Interviewer: The target is the predicted DNA-binding transcriptional regulator AlpA from Parafrankia: MKDDPAENSPGDSPEQAPVQLSSVGYVMHALGVSRTRAYYITDRHVGEKAFPLPFGVLYQGAGDTDRKHARVWLRSDVDAWLDRHHAGWRDTVDT

The starting design is an 87-residue minibinder: MSEERMVDQGVNALEEAEKEPRPTFIALILIIMNQLKRNFPEKEGIRILKRILKKAGATEKQIKKYAENYEFAKKNGYYVKFPKKLQ

Where do they meet?

Designer: The binder's first helix follows target P18 to S23, and the loop after it reaches target R35. Its second helix covers target L21, F55, L58 and V72, while its strand pairs with target V57 and Y59. All the structures and outcomes here are computed, not measured.

Interviewer: Should E to A at position 16 of the binder, with E to T at position 20, be considered a downgrade?

Designer: Yes, a large predicted downgrade. Both glutamates hydrogen-bond to target S23, and binder E20 also bonds to the target's G25 backbone and forms a salt bridge with its R35. Neither short, neutral replacement keeps a steady contact, though their separate costs are unknown. The start remains the working design.

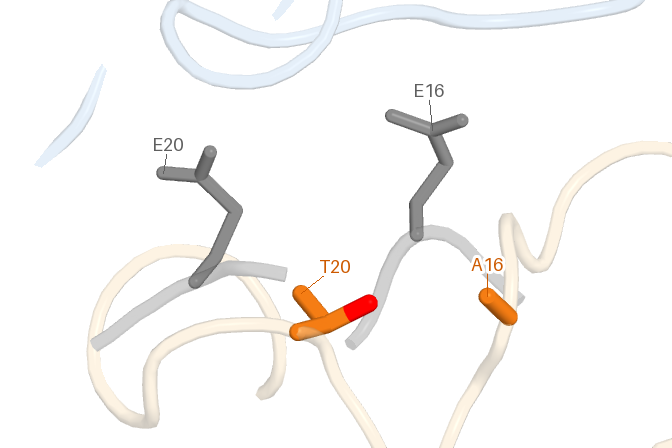
E to A at position 16 and E to T at position 20, with the old binder laid onto the new pose: old side chains gray, new ones orange, and no target residue (otherwise blue) near enough to draw. Dashes in these pictures mark polar contacts in a single prediction; the text counts only contacts that most of the models share.

Interviewer: Does Y to F at position 78, with K to L at position 81, compromise binding?

Designer: Yes, severely, in the prediction. Binder Y78 rests against target L58 and Q60, while binder K81 pairs backbones with target V57 and lies against Y59. The variant has no reliable placement, so I cannot say whether the missing hydroxyl or the replaced lysine matters more.

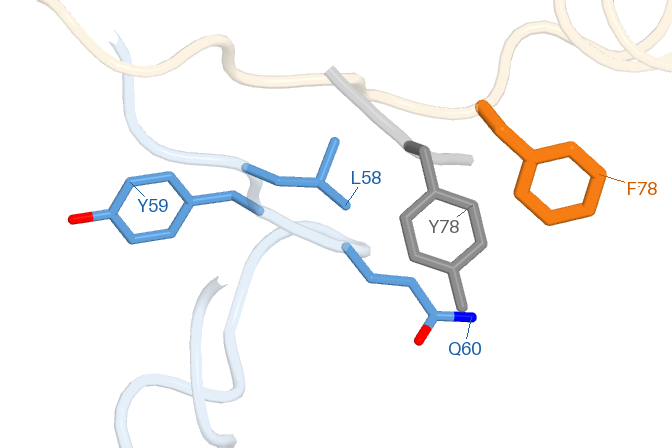
Y to F at position 78, laid onto the earlier pose beside target L58, Y59 and Q60.

Interviewer: What would you expect from L to Q at position 28?

Designer: Expect much weaker binding. This second-helix leucine sits against target L21 and V72. Glutamine bonds to the target backbone at V19 and L21 but leaves V72, the binder shifts, and its N12 and E16 lose bonds to the target backbone. A polar group seems to unsettle this hydrophobic patch.

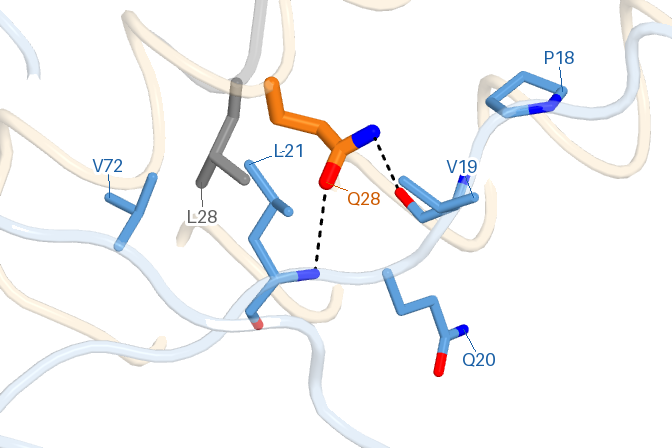
L to Q at position 28, with target V19, L21 and V72.

Interviewer: Tell me whether R to K at position 47, with L to A at position 49, gains or loses affinity.

Designer: It gains predicted affinity, and both substitutions enter the working design. Neither third-helix position steadily touches the target, before or after. Elsewhere, binder P21 now meets target R35, and binder I31 meets target V72, so the benefit is presumably indirect.

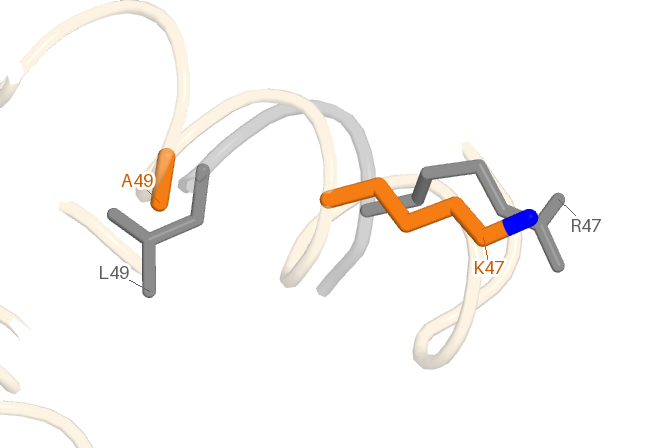
R to K at position 47 and L to A at position 49, with no target residue near enough to draw.

Interviewer: Is Q to M at position 35, with K to F at position 81, worth synthesizing for tighter binding?

Designer: No, it is predicted to bind far worse. Binder Q35 touches target A17, and binder K81 belongs to the paired strand. With both made hydrophobic, no dependable pose emerges. Replacing K81 again accompanies a large loss, but its effect is not isolated.

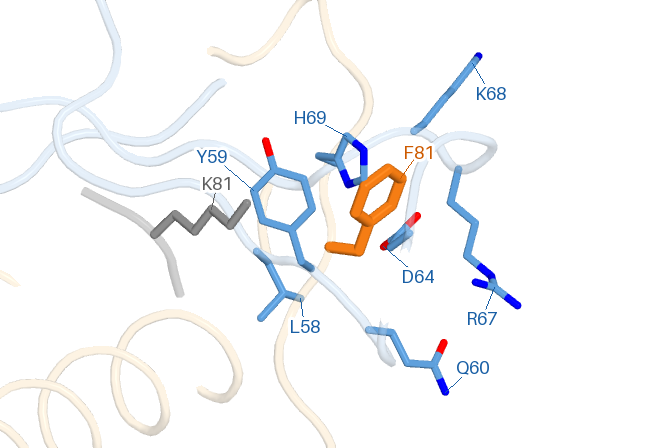
K to F at position 81, laid onto the earlier pose near target L58, Y59 and Q60.

Interviewer: Is L to K at position 28, with N to F at position 34, a downgrade?

Designer: Yes, a large computed one, with the binder's placement left uncertain. Binder N34 has no steady target contact to lose. Lysine would bring charge to target L21 and V72, plausibly a poor match as glutamine is, though phenylalanine may contribute.

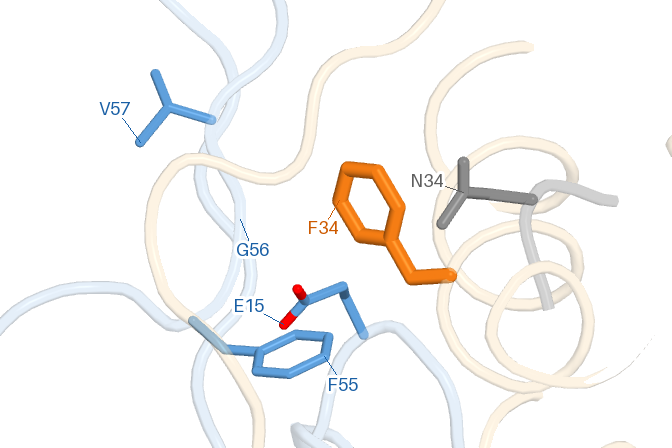
N to F at position 34, laid onto the earlier pose near target E15, F55, G56 and V57.

Interviewer: Does V to A at position 80 compromise binding?

Designer: Yes, predicted binding falls sharply. This strand valine lies over target G56, and the alanine variant finds no convincing pose. Glycine has no side chain, so the binder probably has to supply the bulk that fills this spot.

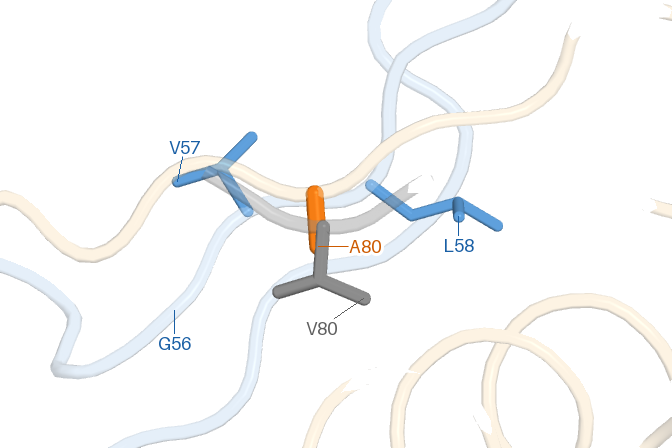
V to A at position 80, with target G56, V57 and L58.

Interviewer: What should I expect from P to F at position 83?

Designer: Expect weaker binding. This loop residue trades target V57 for F55. Binder D8 and L86 gain contacts, but binder Q9 leaves target P18 and binder I31 leaves target V72. Proline's rigidity may help position the segment after the strand.

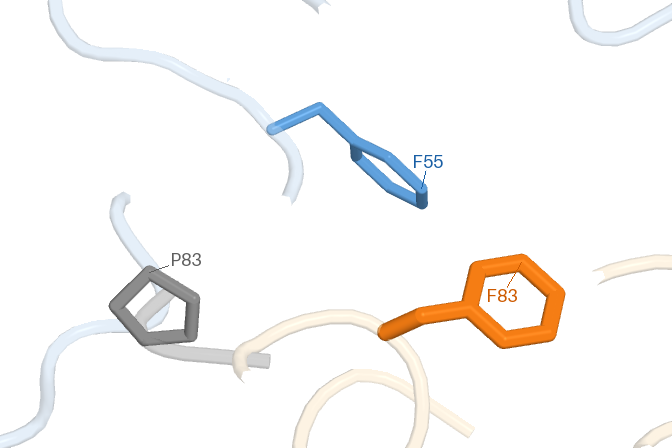
P to F at position 83 beside target F55, with the old binder laid onto the new pose.

Interviewer: Does E to Q at position 16, with P to K at position 23, gain or lose affinity?

Designer: It loses predicted affinity. Binder P23 only grazes target L58 and A70, whereas lysine leans on L58 and forms a salt bridge with target D66. But the neutral glutamine, while still bonding to target S23, loses that residue's backbone and the working design's salt bridge to target R75. Those losses may outweigh the gains.

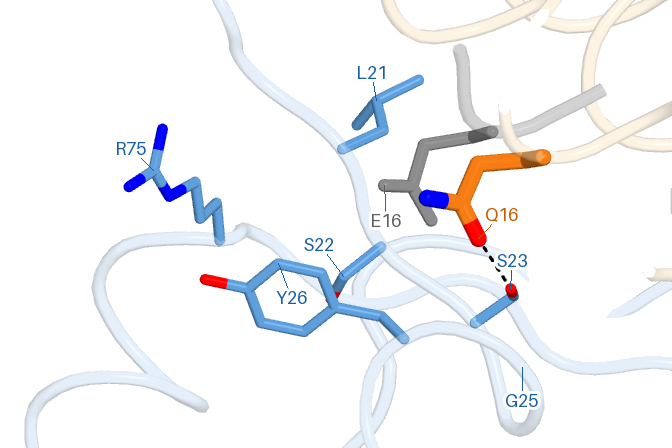
E to Q at position 16, with target S22, S23 and R75.

Interviewer: Is K to P at position 19 worth making?

Designer: No, modelled binding is far worse. The binder's loop backbone here hydrogen-bonds to target R35. With proline that bond disappears, the binder moves, and its N12 loses hold of target Q20 and L21. Proline probably restricts the loop to an unsuitable shape.

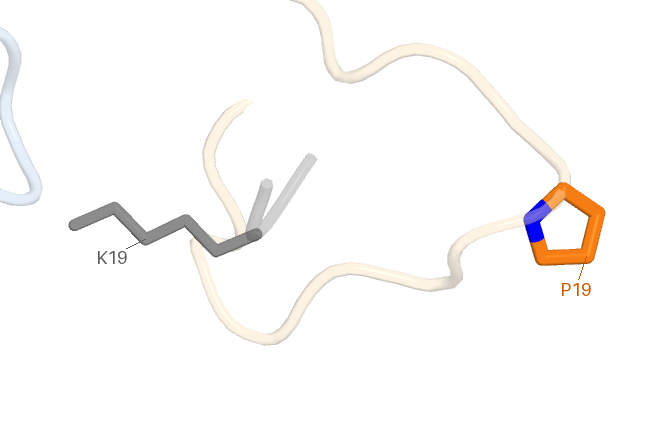
K to P at position 19, with the old binder laid onto the new pose and no target residue near enough to draw.

Interviewer: Would Q to E at position 9, with R to Q at position 38, count as a downgrade?

Designer: Yes, a predicted downgrade. Binder Q9 hydrogen-bonds to the target's V19 backbone. Glutamate touches target P18 and V19 but lacks that bond, perhaps because it cannot donate one. Binder position 38 has no steady contact in either version, though losing its charge could also matter.

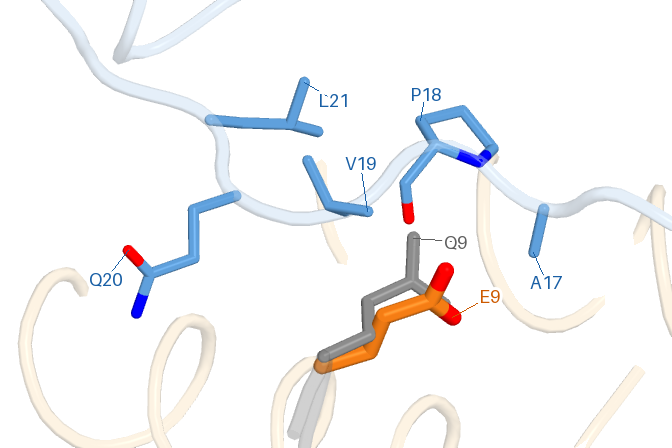
Q to E at position 9, with target P18, V19 and Q20.

Interviewer: Does Q to V at position 35 compromise binding?

Designer: Yes, as modelled. Valine keeps target A17 and adds target Q16, and binder Y79 gains a hydrogen bond to target D66, so the contacts don't explain the loss. A beta-branched residue may suit the second helix less well.

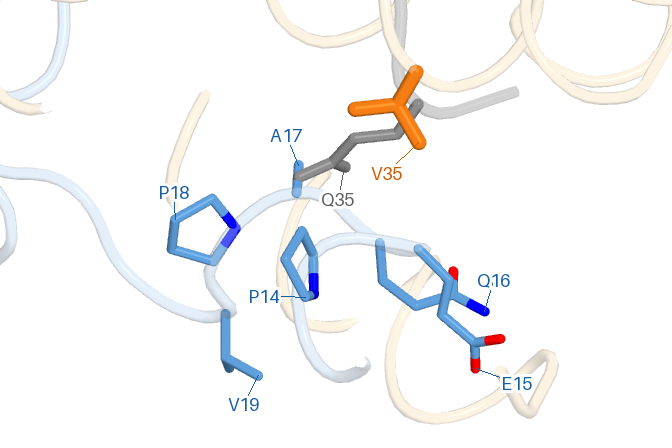
Q to V at position 35, with target Q16 and A17.

Interviewer: What would you expect from E to D at position 16, with V to I at position 80?

Designer: Expect weaker binding. Isoleucine extends the contact with target G56 to V57 and L58. Aspartate keeps the charge but loses target S23 and R75, and binder N12 and E20 lose bonds to the target backbone. Reach seems important at position 16, although this round cannot separate the substitutions.

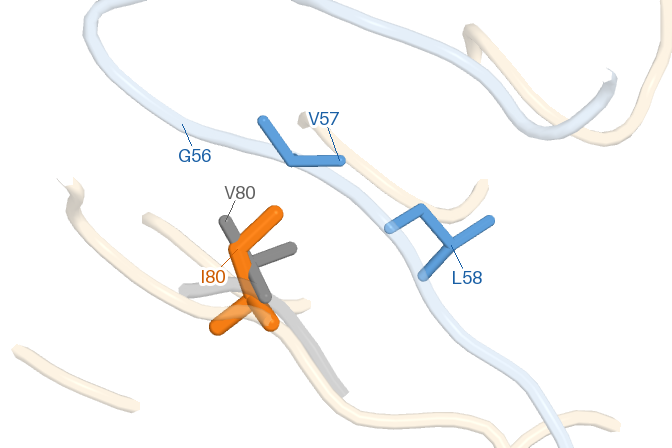
V to I at position 80, with target G56, V57 and L58.

Interviewer: Tell me whether F to L at position 82 gains or loses affinity.

Designer: It loses a great deal of predicted affinity. Either residue in this loop touches target F55, and the only contact lost is between binder I31 and target V72. That hardly explains so large a drop; the flat aromatic ring may fit in a way leucine cannot.

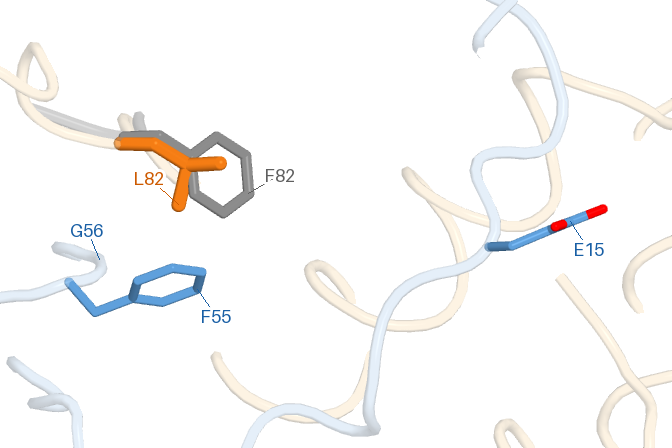
F to L at position 82, with target E15, F55 and G56.

Interviewer: Is E to P at position 16, with Y to L at position 79, worth synthesizing?

Designer: No, expect far worse binding. No trustworthy pose emerges. Proline removes the carboxylate that holds target S23 and R75 and may distort the first helix. Leucine removes a strand ring that lies against target Y59 and Q60. Either could contribute.

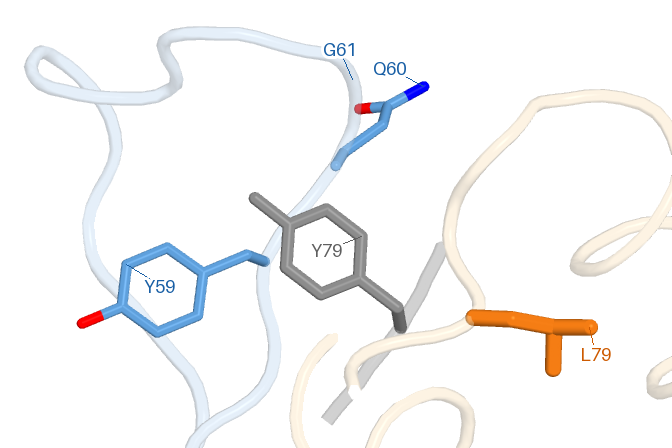
Y to L at position 79, laid onto the earlier pose beside target Y59, Q60 and G61.

Interviewer: Should A to L at position 27 be considered a downgrade?

Designer: No, a predicted upgrade, and it joins the working design. Alanine in this second-helix position reaches only target L58. Leucine spans two target strands, G56 to L58 and A70 to V72, apparently filling spare hydrophobic space. Binder R5 and Q9 also gain bonds to the target's A17 backbone, though some contacts go, including binder L28 with target L21.

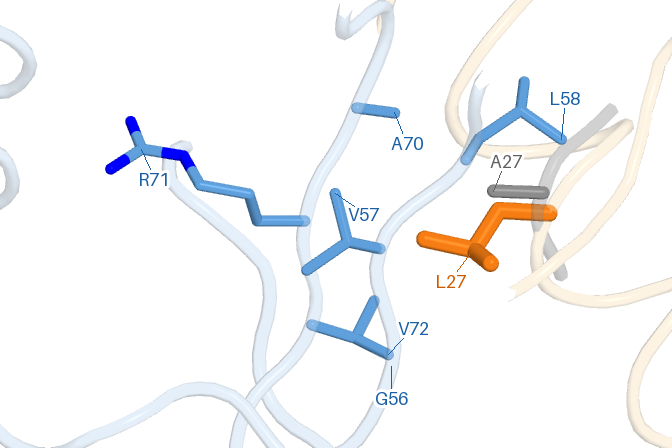
A to L at position 27, with target G56 to L58 and A70 to V72.

Interviewer: Does I to K at position 46, with P to F at position 83, compromise binding?

Designer: Yes, it is predicted to. Binder position 46 makes no steady contact either way. Phenylalanine exchanges target L53 for P54 and adds a backbone bond with target F55, but binder Q9, N12 and Q35 lose hydrogen bonds. This fits the earlier preference for proline, without clearing the lysine.

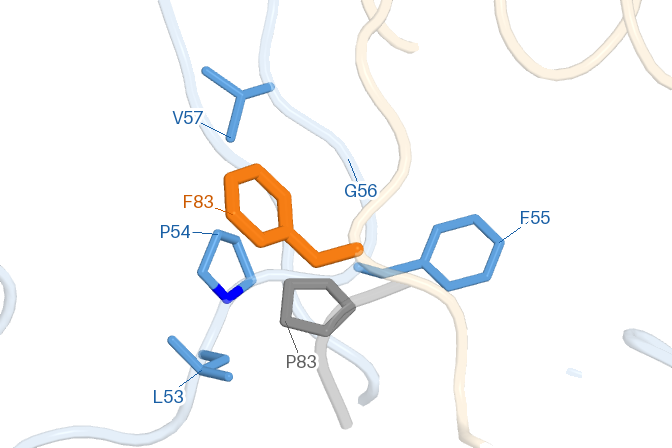
P to F at position 83, with target L53, P54, F55 and V57.

Interviewer: What would you expect from I to K at position 46, with Q to N at position 87?

Designer: Expect weaker binding. Neither position holds the target before or after, yet binder R5 and Q9 lose their bonds to target A17, despite gains at binder E20 and L28. The effect looks indirect. Lysine at 46 is common to both rounds but never appears alone.

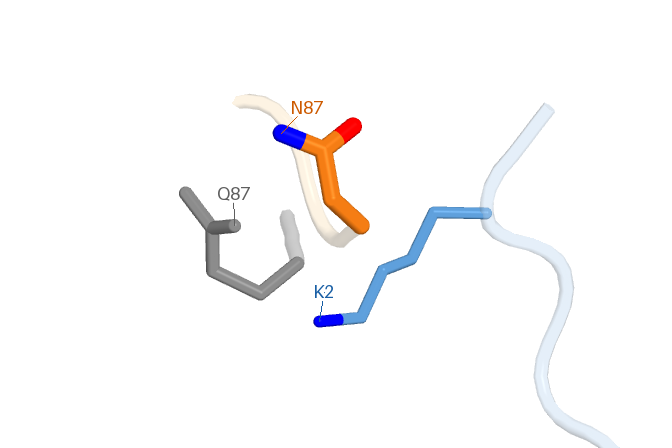
Q to N at position 87 near target K2, with the old binder laid onto the new pose.

Interviewer: Does R to K at position 38, with Y to R at position 79, gain or lose affinity?

Designer: Neither; predicted affinity is about the same, so the working design stays. Binder R38 now lies along target S13 to E15, and lysine keeps S13 and E15. Arginine at 79 gives up tyrosine's side-chain contacts with target Y59 and D66 but preserves the backbone pairing with Y59, which may matter more.

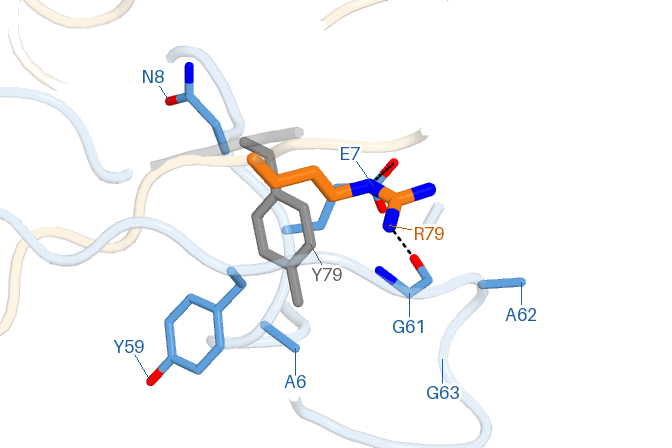
Y to R at position 79, with target E7, Y59 and G61.

Interviewer: Which design comes out best overall?

Designer: The one carrying A to L at position 27, R to K at position 47 and L to A at position 49. It is predicted to bind far better than the start, with a confidently modelled interface.

Its sequence is: MSEERMVDQGVNALEEAEKEPRPTFILLILIIMNQLKRNFPEKEGIKIAKRILKKAGATEKQIKKYAENYEFAKKNGYYVKFPKKLQ

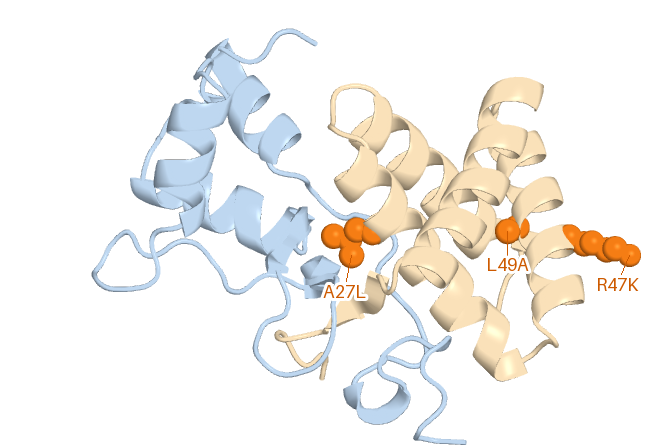
The whole final complex, target pale blue and binder pale orange, with side chains that differ from the start as orange spheres.

Interviewer: What does this target want from a binder?

Designer: The predictions favor a hydrophobic center against the target's strands: leucine at binder position 27 spanning target L58 and V72, valine at 80 over target G56, phenylalanine at 82 against target F55, and proline at 83. Alongside, they favor backbone pairing through binder positions 79 and 81, with some side-chain freedom at 79.

At the polar edge, they favor glutamates at binder positions 16 and 20, long enough to reach target S23, R75 and R35, and glutamines at 9 and 35 near the target backbone. The evidence for 9, 16 and 20 comes only from paired substitutions.

They disfavor polar residues at binder position 28, proline at 19, and smaller side chains at 80 or 82. Extra contacts alone do not ensure better predicted binding, especially when existing hydrogen bonds are lost in exchange.